Substitutions in an antibody Fv directed at an MPN domain-containing protein

A loop tyrosine stands out in the binding site on this target, an MPN domain-containing protein from unclassified Chloroflexota, because both chains of the starting antibody pack against it. The structures and binding effects described here are computed, and however reasonable they look, none has been measured.

Target sequence: MGKLIIPIDIATKVLGYVKEKFPEESCGLLAGFDNKVTIEIPITNQLHSPIKYFMDPMELFKALEKIETLKLDLLGIFHSHPKGPPRPSETDIKEFLYPEVATIICYPESNNWKMKAFLIEHDCYTEMELVIG

Starting Fv: VH: QVQLVQSGAEVRKPGASTKVSCKASGYTFTYYFMHWVRQAPGQGLEWMGIIIGGDDKATYAQKLQGRVTMTRDTSTSTVYMELSSLRSEDTAVYYCARLGLVFQSGAPDNYYWGQGTLVTVSS VL: QSVLTQPSSVSGTPGQRVTISCSGSSSNRGISSVNWYQQLPGTAPKLLIYGNKKGASGVPDRFSGSKSGTSASLAISGLQSEDEADYYCAALYLRLLRWVFGGGTKLTVL

Backbone model:
Amino acid sequence: MGKLIIPIDIATKVLGYVKEKFPEESCGLLAGFDNKVTIEIPITNQLHSPIKYFMDPMELFKALEKIETLKLDLLGIFHSHPKGPPRPSETDIKEFLYPEVATIICYPESNNWKMKAFLIEHDCYTEMELVIG
Amino acid sequence: QVQLVQSGAEVRKPGASTKVSCKASGYTFTYYFMHWVRQAPGQGLEWMGIIIGGDDKATYAQKLQGRVTMTRDTSTSTVYMELSSLRSEDTAVYYCARLGLVFQSGAPDNYYWGQGTLVTVSS
Amino acid sequence: QSVLTQPSSVSGTPGQRVTISCSGSSSNRGISSVNWYQQLPGTAPKLLIYGNKKGASGVPDRFSGSKSGTSASLAISGLQSEDEADYYCAALYLRLLRWVFGGGTKLTVL
């Protein structure tokens, strides 16, 4: 996967969602086709924690079923880092098992929220090009 | 410590049904999915389906669709797999297995298997 | 339909290094990294490797995994007679919540 394309309206919805959940980490899925996201699916963080997330299992199952019904691909998994840093944690890198699914980190910067995309494989990560527009 | 303990071996006639149980302990039962996998004598592992911990919602392997039903009982932390209209080729060891399909930060997800339940279908 | 392809058998002598391959389809979004399982006769499968190359708890360092492209490999160094078993690669498909297994490889220790 060379780059990820997120339409501005979807990016705005995701960032609005993660801002609304502050100071808790929030999470969800991004699905689409040909590396272009067409739908965002927020999922409740069962832990309600500012430093960890655990997707609600029922909501995750329903989200994956929806993606299959719509004949889309899971392109990314987003979660927020309310206090930064804007990169995957050591544990995220170590435990992530889906190397072709992007990890999107949403983080605050000044008075705005931003996002970065990463691929995680081989106990490391690389930042991938994220195109919003 | 995670444990998955399955019901005992069964012998069934063709056309009957079997219902295998898998009792879970050592973790929050409703937070994890449970898979069922079977293995016919001398054959490889065959995935049968998955049930989620929050409801009796399940996904089944296509070739078993219509014959398999997976349910759960949260009060006893037990998952059930029922296979109907049994045939001789359904003779197999049936395993429950807990996998970490759940996305989360900071927790390695270990994989656990039940001990297996031999179901023999013979006339 | 996704298939993980393994050789049906592999053999080695004690002390040798053997490898078992696992080949998949190209491009499969929503498929996990590869796990490896060891199955001794009459027992449930035991996780050896997850995440393509990470050893499971209590698994000796002589078991290692790697992946390049759509091909994964399990290596067993310092082969011992107790390593005689069936070995399966596996991956999880999020698309249908389907767990996919390779056909299995019988390892014989000569």
């Amino acid at each position: 996967m060379g780059k990820l394309i997120i339409p501005i309206d979807i990016a705005t919805k995701v960032l609005g969602y993660v801002k609304e959940k502050f100071p808790e980490e929030s999470c969800g899925l991004l699905a689409g086709f040909d590396n272009k996201v067409t739908i965002e699916i927020p999922i409740t963080n069962q832990l309600h924690s500012p430093i960890k997330y655990f997707m609600d299992p029922m909501e995750l199952f329903k989200a994956l079923e929806k993606i299959e019904t719509l004949k889309l691909d899971l392109l990314g998994i987003f979660h927020s880092h309310p206090k930064g840093p804007p990169r995957p944690s050591e544990t995220d890198i170590k435990e992530f098992l889906y190397p072709e699914v992007a990890t999107i980190i949403c983080y605050p910067e000044s008075n705005n929220w931003k996002m970065k995309a990463f691929l995680i494989e081989h106990d490391c990560y690389t930042e991938m090009e994220l195109v919003i527009g | 410590q995670v444990q998955l303990v399955q019901s005992g071996a069964e012998v069934r006639k063709p056309g009957a049904s079997t219902k295998v149980s898998c009792k879970a302990s050592g973790y929050t039962f409703t937070y994890y999915f449970m898979h069922w996998v079977r293995q016919a004598p001398g054959q490889g592992l065959e995935w049968m389906g998955i049930i989620i911990g929050g409801d009796d919602k399940a996904t089944y392997a296509q070739k078993l669709q219509g014959r398999v039903t997976m349910t759960r009982d949260t009060s006893t932390s037990t998952v059930y797999m029922e296979l109907s209209s049994l045939r001789s080729e359904d003779t197999a060891v049936y395993y429950c297995a807990r996998l970490g399909l759940v996305f989360q930060s900071g927790a390695p997800d270990n994989y656990y298997w039940g001990q297996g339940t031999l179901v023999t279908v013979s006339s | 339909q996704s298939v993980l392809t393994q050789p049906s058998s592999v053999s080695g002598t004690p002390g040798q290094r053997v490898t078992i391959s696992c080949s998949g389809s190209s491009s499969n979004r929503g498929i996990s990294s590869v796990n490896w399982y060891q199955q001794l006769p009459g027992t449930a499968p035991k996780l050896l490797i997850y995440g393509n190359k990470k050893g499971a708890s209590g698994v000796p360092d002589r078991f290692s995994g790697s992946k390049s492209g759509t091909s994964a490999s399990l290596a067993i160094s310092g082969l011992q007679s107790e390593d005689e078993a069936d070995y399966y690669c596996a991956a999880l498909y999020l698309r249908l919540l389907r767990w996919v297994f390779g056909g299995g490889t019988k390892l014989t220790v000569l």

Antibody residues carry the prefix HC (heavy chain) or LC (light chain) and are numbered sequentially along each chain, not by an antibody scheme. Residues without a prefix, such as that tyrosine, Y98, belong to the target. Each candidate is made from and compared with the working design, the best so far, which is initially the starting Fv.

1. The first candidate carries LC S33→N in CDR-L1, where the serine hydrogen-bonds to the backbone of L97. Predicted affinity is essentially unchanged, and the serine stays. The asparagine gives up those bonds and packs on Y98, while LC I31 gains contact with Y98 and V101. The new packing may offset the lost bonds.

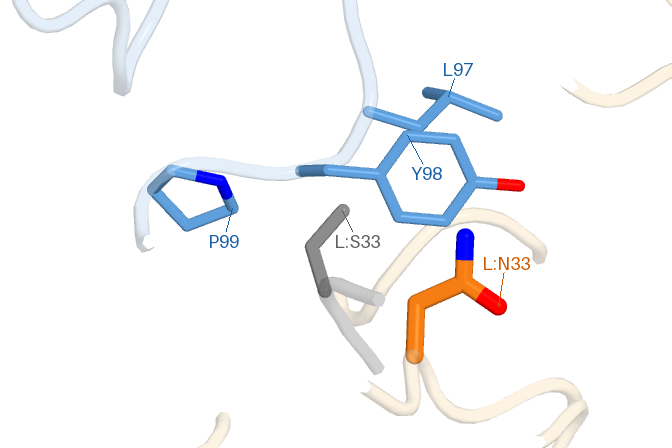
LC S33→N beside target L97, Y98 and P99, with the old side chain in gray, the new one in orange and target residues in blue. Throughout, dashed lines are the polar contacts of just the one model drawn; the description keeps to bonds found in a majority of the models.

2. HC P108→H replaces a CDR-H3 proline that rests against E95. Predicted affinity holds level, so the substitution is not kept. The histidine still packs on E95 and adds a hydrogen bond involving the backbone, but LC R95 and LC L96 lose their packing on E68. These changes may cancel.

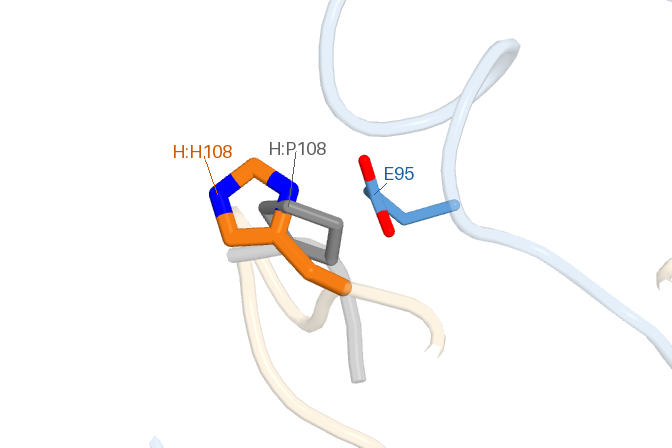
HC P108→H with target E95.

3. LC N28→T alters a CDR-L1 residue that only grazes E100. The candidate matches the working design in predicted affinity and is set aside. Threonine is just as marginal a contact, which probably explains why exchanging these small polar residues matters little.

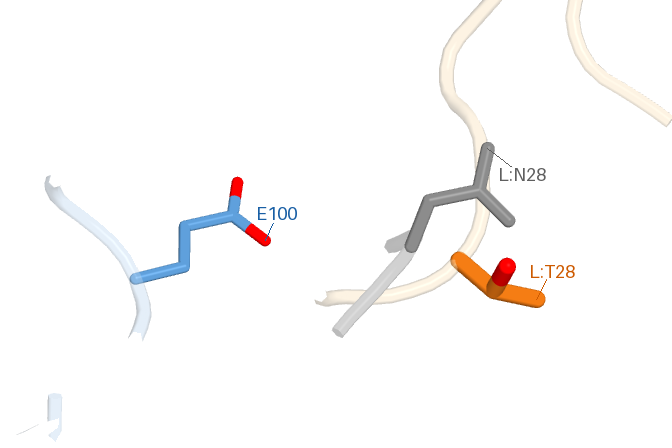
LC N28→T with target E100.

4. HC D55→E in CDR-H2 is paired with LC L94→I in CDR-L3. The aspartate lies against M58 and the leucine against Y98. Predicted affinity barely moves, and neither is retained. Each new residue keeps its predecessor's partner, consistent with substitutions that preserve charge in one case and hydrophobicity in the other.

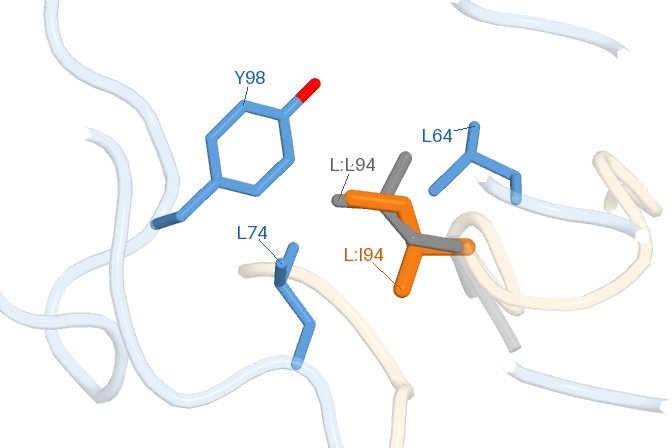
LC L94→I with target L64, L74 and Y98.

5. LC N52→D changes a CDR-L2 residue that makes only glancing contact with E121. Predicted affinity rises, and this becomes the working design. The aspartate packs on H122 and hydrogen-bonds to it, and LC L92 gains contact with Y98. A carboxylate is a good acceptor for a histidine ring, and that pairing apparently outweighs the like charge of nearby E121.

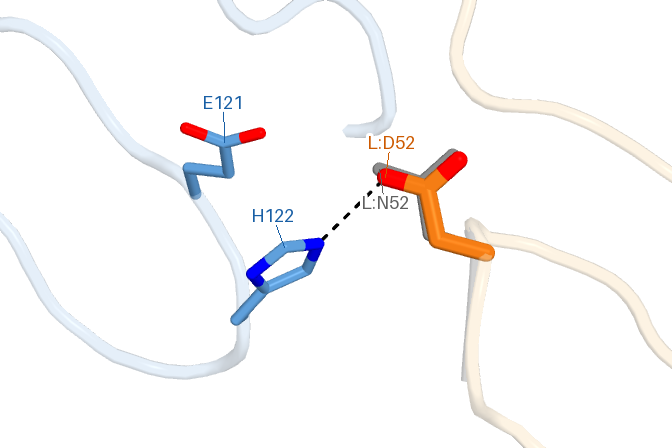
LC N52→D with target E121 and H122.

6. This candidate combines LC S32→F with LC K54→R. The CDR-L1 serine packs on Y98, while the CDR-L2 lysine forms a salt bridge with D123 and a hydrogen bond to the K94 backbone. Predicted affinity falls, and both are discarded. The phenylalanine contacts V101 instead of Y98. The arginine keeps the salt bridge, packs on E95 and bonds to the F96 backbone instead, and LC S33 loses its bonds to L97. The larger side chains may disturb the fit along this target loop, but neither can be blamed individually.

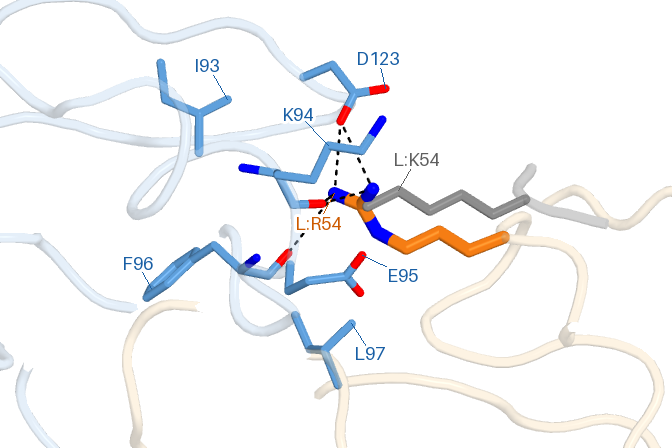
LC K54→R with the target stretch from I93 to L97, and D123.

7. LC R29→Y and LC G30→L change adjacent CDR-L1 positions. The arginine hydrogen-bonds to N35, and the glycine has no stable contact. There is no clear change in predicted affinity, and the pair is dropped. The tyrosine only brushes D73 and the leucine E100, so the added bulk finds little to pack against. The N35 bond and the contact of LC L92 with Y98 both disappear without evident net cost.

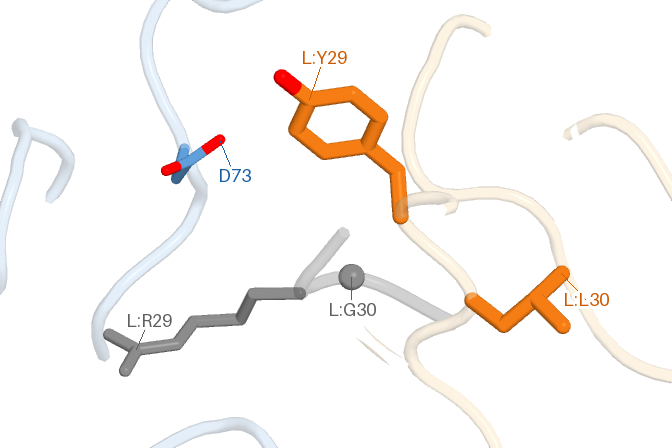
LC R29→Y and LC G30→L near target D73, with the old binder superposed on the new pose.

8. HC Y31→S in CDR-H1 accompanies HC S105→A in CDR-H3. The tyrosine packs on Q46 and F54, and the serine packs on Y53 and hydrogen-bonds to its backbone. Predicted affinity stays about the same, and the working design stands. HC S31 trades ring packing for a hydrogen bond to Q46. HC A105 lacks the hydroxyl but keeps both the packing and the backbone-to-backbone bond with Y53, which may be what matters there.

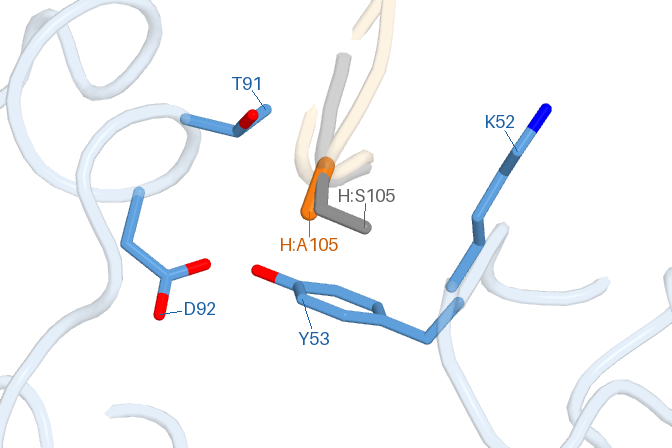
HC S105→A with target K52, Y53, T91 and D92.

9. HC L101→V shortens a CDR-H3 side chain that scarcely reaches Y98. Predicted affinity is unaffected, and leucine remains. Valine makes the same faint contact, so there is probably little to lose.

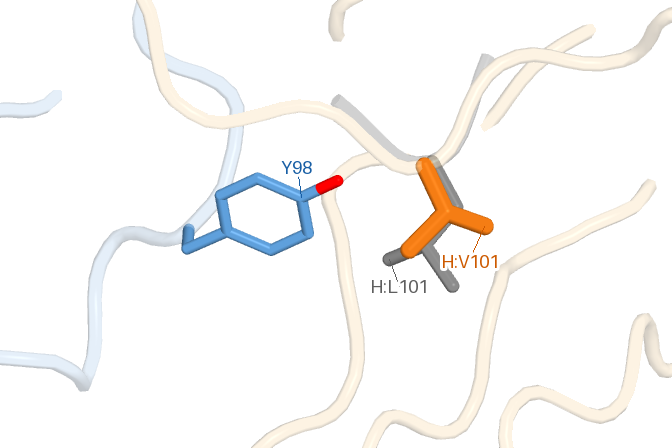
HC L101→V with target Y98.

10. HC T59→L is tested with LC D52→L. The CDR-H2 threonine lightly touches F61, and the aspartate bonds to H122 close to E121. Here predicted affinity falls, and neither substitution is kept. HC L59 now packs on F61, but LC L52 has no lasting target contact. Given candidate 5, loss of the H122 bond is the likelier cause, even though the repulsion from E121 goes too. An effect of HC L59 cannot be excluded.

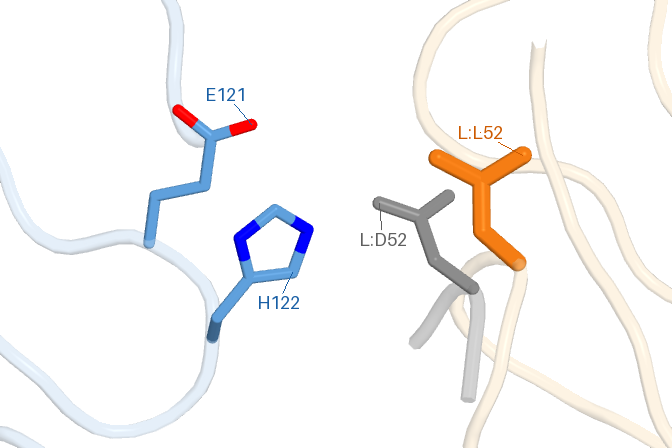
LC D52→L with target E121 and H122.

11. LC I31→R and LC L97→R place arginines in CDR-L1 and CDR-L3. The isoleucine just reaches P99, and the leucine packs on the helical residues F61 and L64. Predicted affinity rises, and both enter the working design. LC R97 keeps that packing and adds salt bridges to E65 and E68, while LC R31 only skims L97, Y98 and P99. Elsewhere, LC R95 loses its salt bridges to E68 and D73, and framework residue LC K67 gains one to E121. Arginine plausibly suits this helix because its aliphatic stem covers hydrophobic residues while its charged tip reaches the glutamates, although the two substitutions are not tested separately.

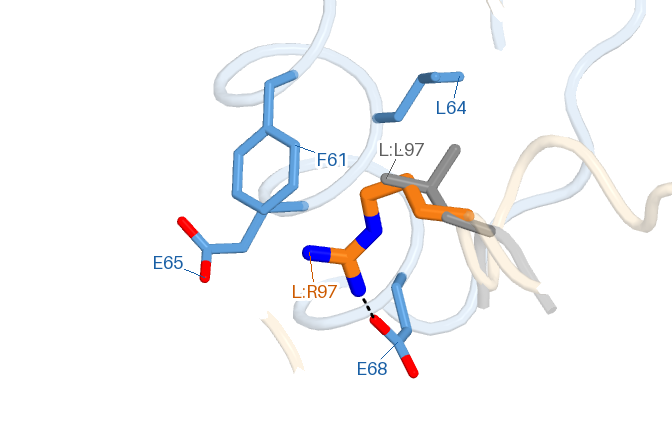
LC L97→R with target F61, L64, E65 and E68.

12. HC Q104→F replaces a CDR-H3 glutamine that packs on F54. Predicted affinity shows no real shift, so glutamine is retained. The phenylalanine contacts L47 as well as F54, while HC L101 loses contact with L64. Extra hydrophobic surface at this position seems to bring no net benefit.

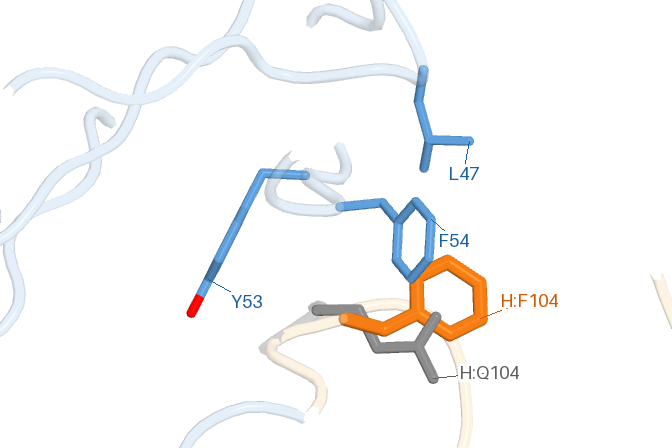
HC Q104→F with target L47, Y53 and F54.

13. HC P108→K comes with LC R97→S. The proline now barely meets E95, whereas the arginine packs on F61, L64 and E65 and forms salt bridges with E65 and E68. The result is a fall in predicted affinity, and the pair is rejected. The lysine is as peripheral as the proline, and the serine keeps only a faint contact with L64. LC R95 regains its bridge to D73 but stops packing on I67 and E68. Loss of the arginine's packing and charge is the probable cause, in line with candidate 11, though the lysine may contribute.

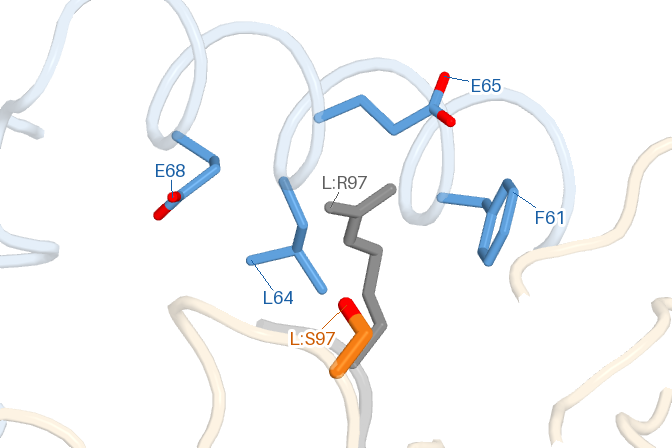
LC R97→S with target F61, L64, E65 and E68.

14. LC G30→I is combined with LC L92→M. The CDR-L1 glycine lies at the fringe of Y98, E100 and V101, and the CDR-L3 leucine packs on Y98. Predicted affinity falls sharply, and both are discarded. The isoleucine only grazes E100, and the methionine makes no steady contact. HC F103 loses its packing and backbone bond with M55 and instead gains contacts with L64, L74 and Y98, suggesting a wider shift in the interface. The local contacts do not explain so large a fall, since candidate 7 tolerates both a leucine at LC position 30 and loss of the LC L92 contact.

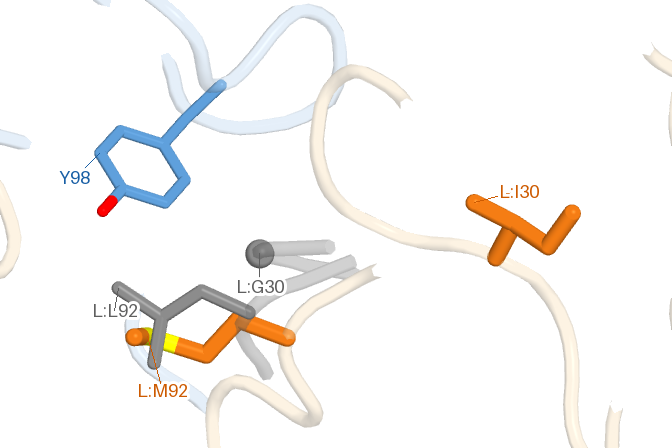
LC G30→I and LC L92→M near target Y98, with the old binder superposed on the new pose.

15. HC Y31→D and LC L96→D introduce aspartates in CDR-H1 and CDR-L3. The tyrosine at this stage packs on F54, and the leucine on E68. With this pair predicted affinity rises, and both are carried forward. HC D31 keeps contact with F54 and hydrogen-bonds to Q46, while LC D96 sits near the like charge of E68. In CDR-L1, LC S27 gains hydrogen bonds to E100 and LC N28 packs on D73. The Q46 bond alone is an unlikely explanation, since serine makes one in candidate 8 without net gain. The new CDR-L1 contacts may help, but the credit cannot be assigned to either substitution.

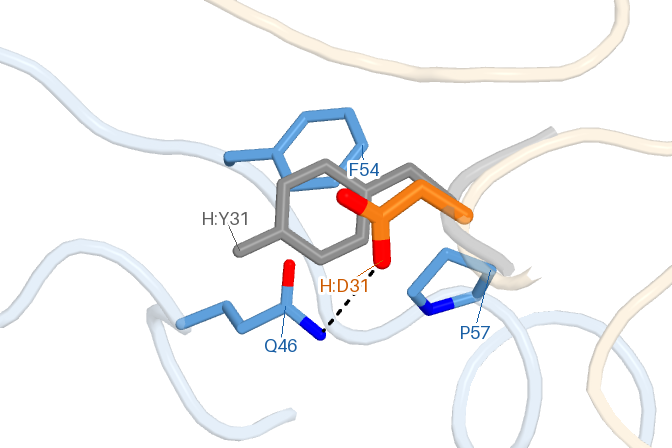
HC Y31→D with target Q46, F54 and P57.

16. HC F103→G removes a CDR-H3 ring that packs on M55, L60, I77 and Y98, at a position whose backbone also bonds to that of M55. Predicted affinity remains about level, and the phenylalanine stays. Glycine preserves the backbone bond, and HC V102 leaves F54 to pack on I77 and Y98. The neighboring valine appears to take over part of the ring's role.

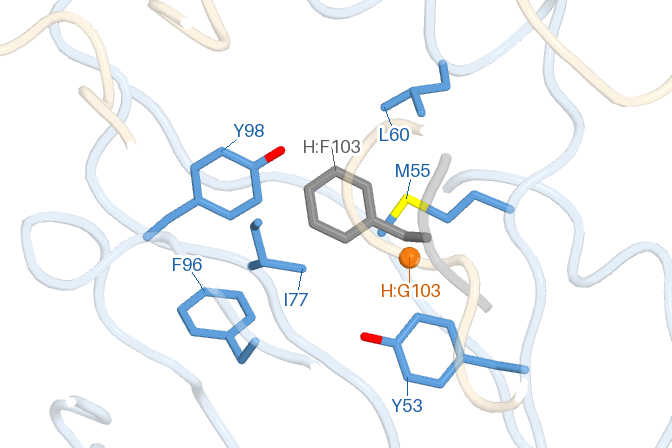
HC F103→G with target Y53, M55, L60, I77, F96 and Y98.

The best design overall is candidate 15, which carries HC Y31→D, LC I31→R, LC N52→D, LC L96→D and LC L97→R. Its predicted affinity is far above that of the starting Fv, and its interface is modelled with confidence.

Final Fv: VH: QVQLVQSGAEVRKPGASTKVSCKASGYTFTDYFMHWVRQAPGQGLEWMGIIIGGDDKATYAQKLQGRVTMTRDTSTSTVYMELSSLRSEDTAVYYCARLGLVFQSGAPDNYYWGQGTLVTVSS VL: QSVLTQPSSVSGTPGQRVTISCSGSSSNRGRSSVNWYQQLPGTAPKLLIYGDKKGASGVPDRFSGSKSGTSASLAISGLQSEDEADYYCAALYLRDRRWVFGGGTKLTVL

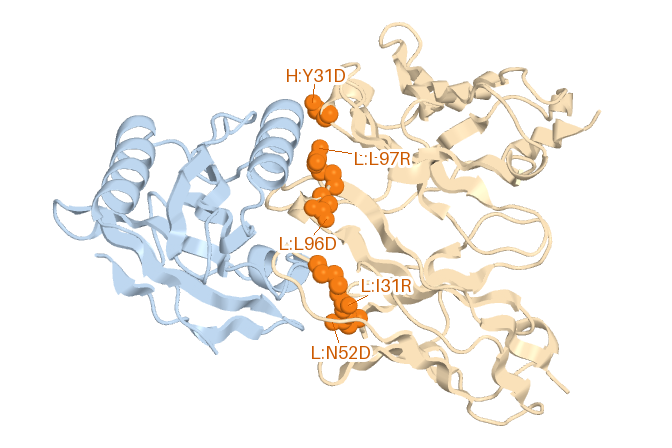
The whole final complex, with the target in pale blue, the binder in pale orange and the side chains that differ from the start as orange spheres.

For this target, the predictions favor a binder that covers the hydrophobic surface and pairs with the polar groups beside it. On the helix bearing F61, L64, E65 and E68, they favor a long, positively charged side chain such as LC R97, alongside packing from HC F33, HC I50, HC I52 and HC K57. At H122 they favor a short hydrogen-bond acceptor, LC D52, with LC K54 and LC K67 meeting the acidic neighbors D123 and E121. CDR-H3 bonds backbone to backbone with Y53 and M55, and tolerates several side-chain changes where those bonds persist. Y98 is covered by LC S32, LC L92, LC L94 and HC F103, although the valine next to HC F103 can apparently stand in for it. The aspartates at HC 31 and LC 96 are supported only as a pair.

The predictions disfavor, each as part of a paired change, a hydrophobic residue at LC 52 and a short one at LC 97. They also argue against enlarging LC S32 and LC K54 together and, most strongly, against combining LC G30→I with LC L92→M. A nearby like charge is not by itself a reason to reject a substitution, and an added contact does not by itself raise predicted affinity.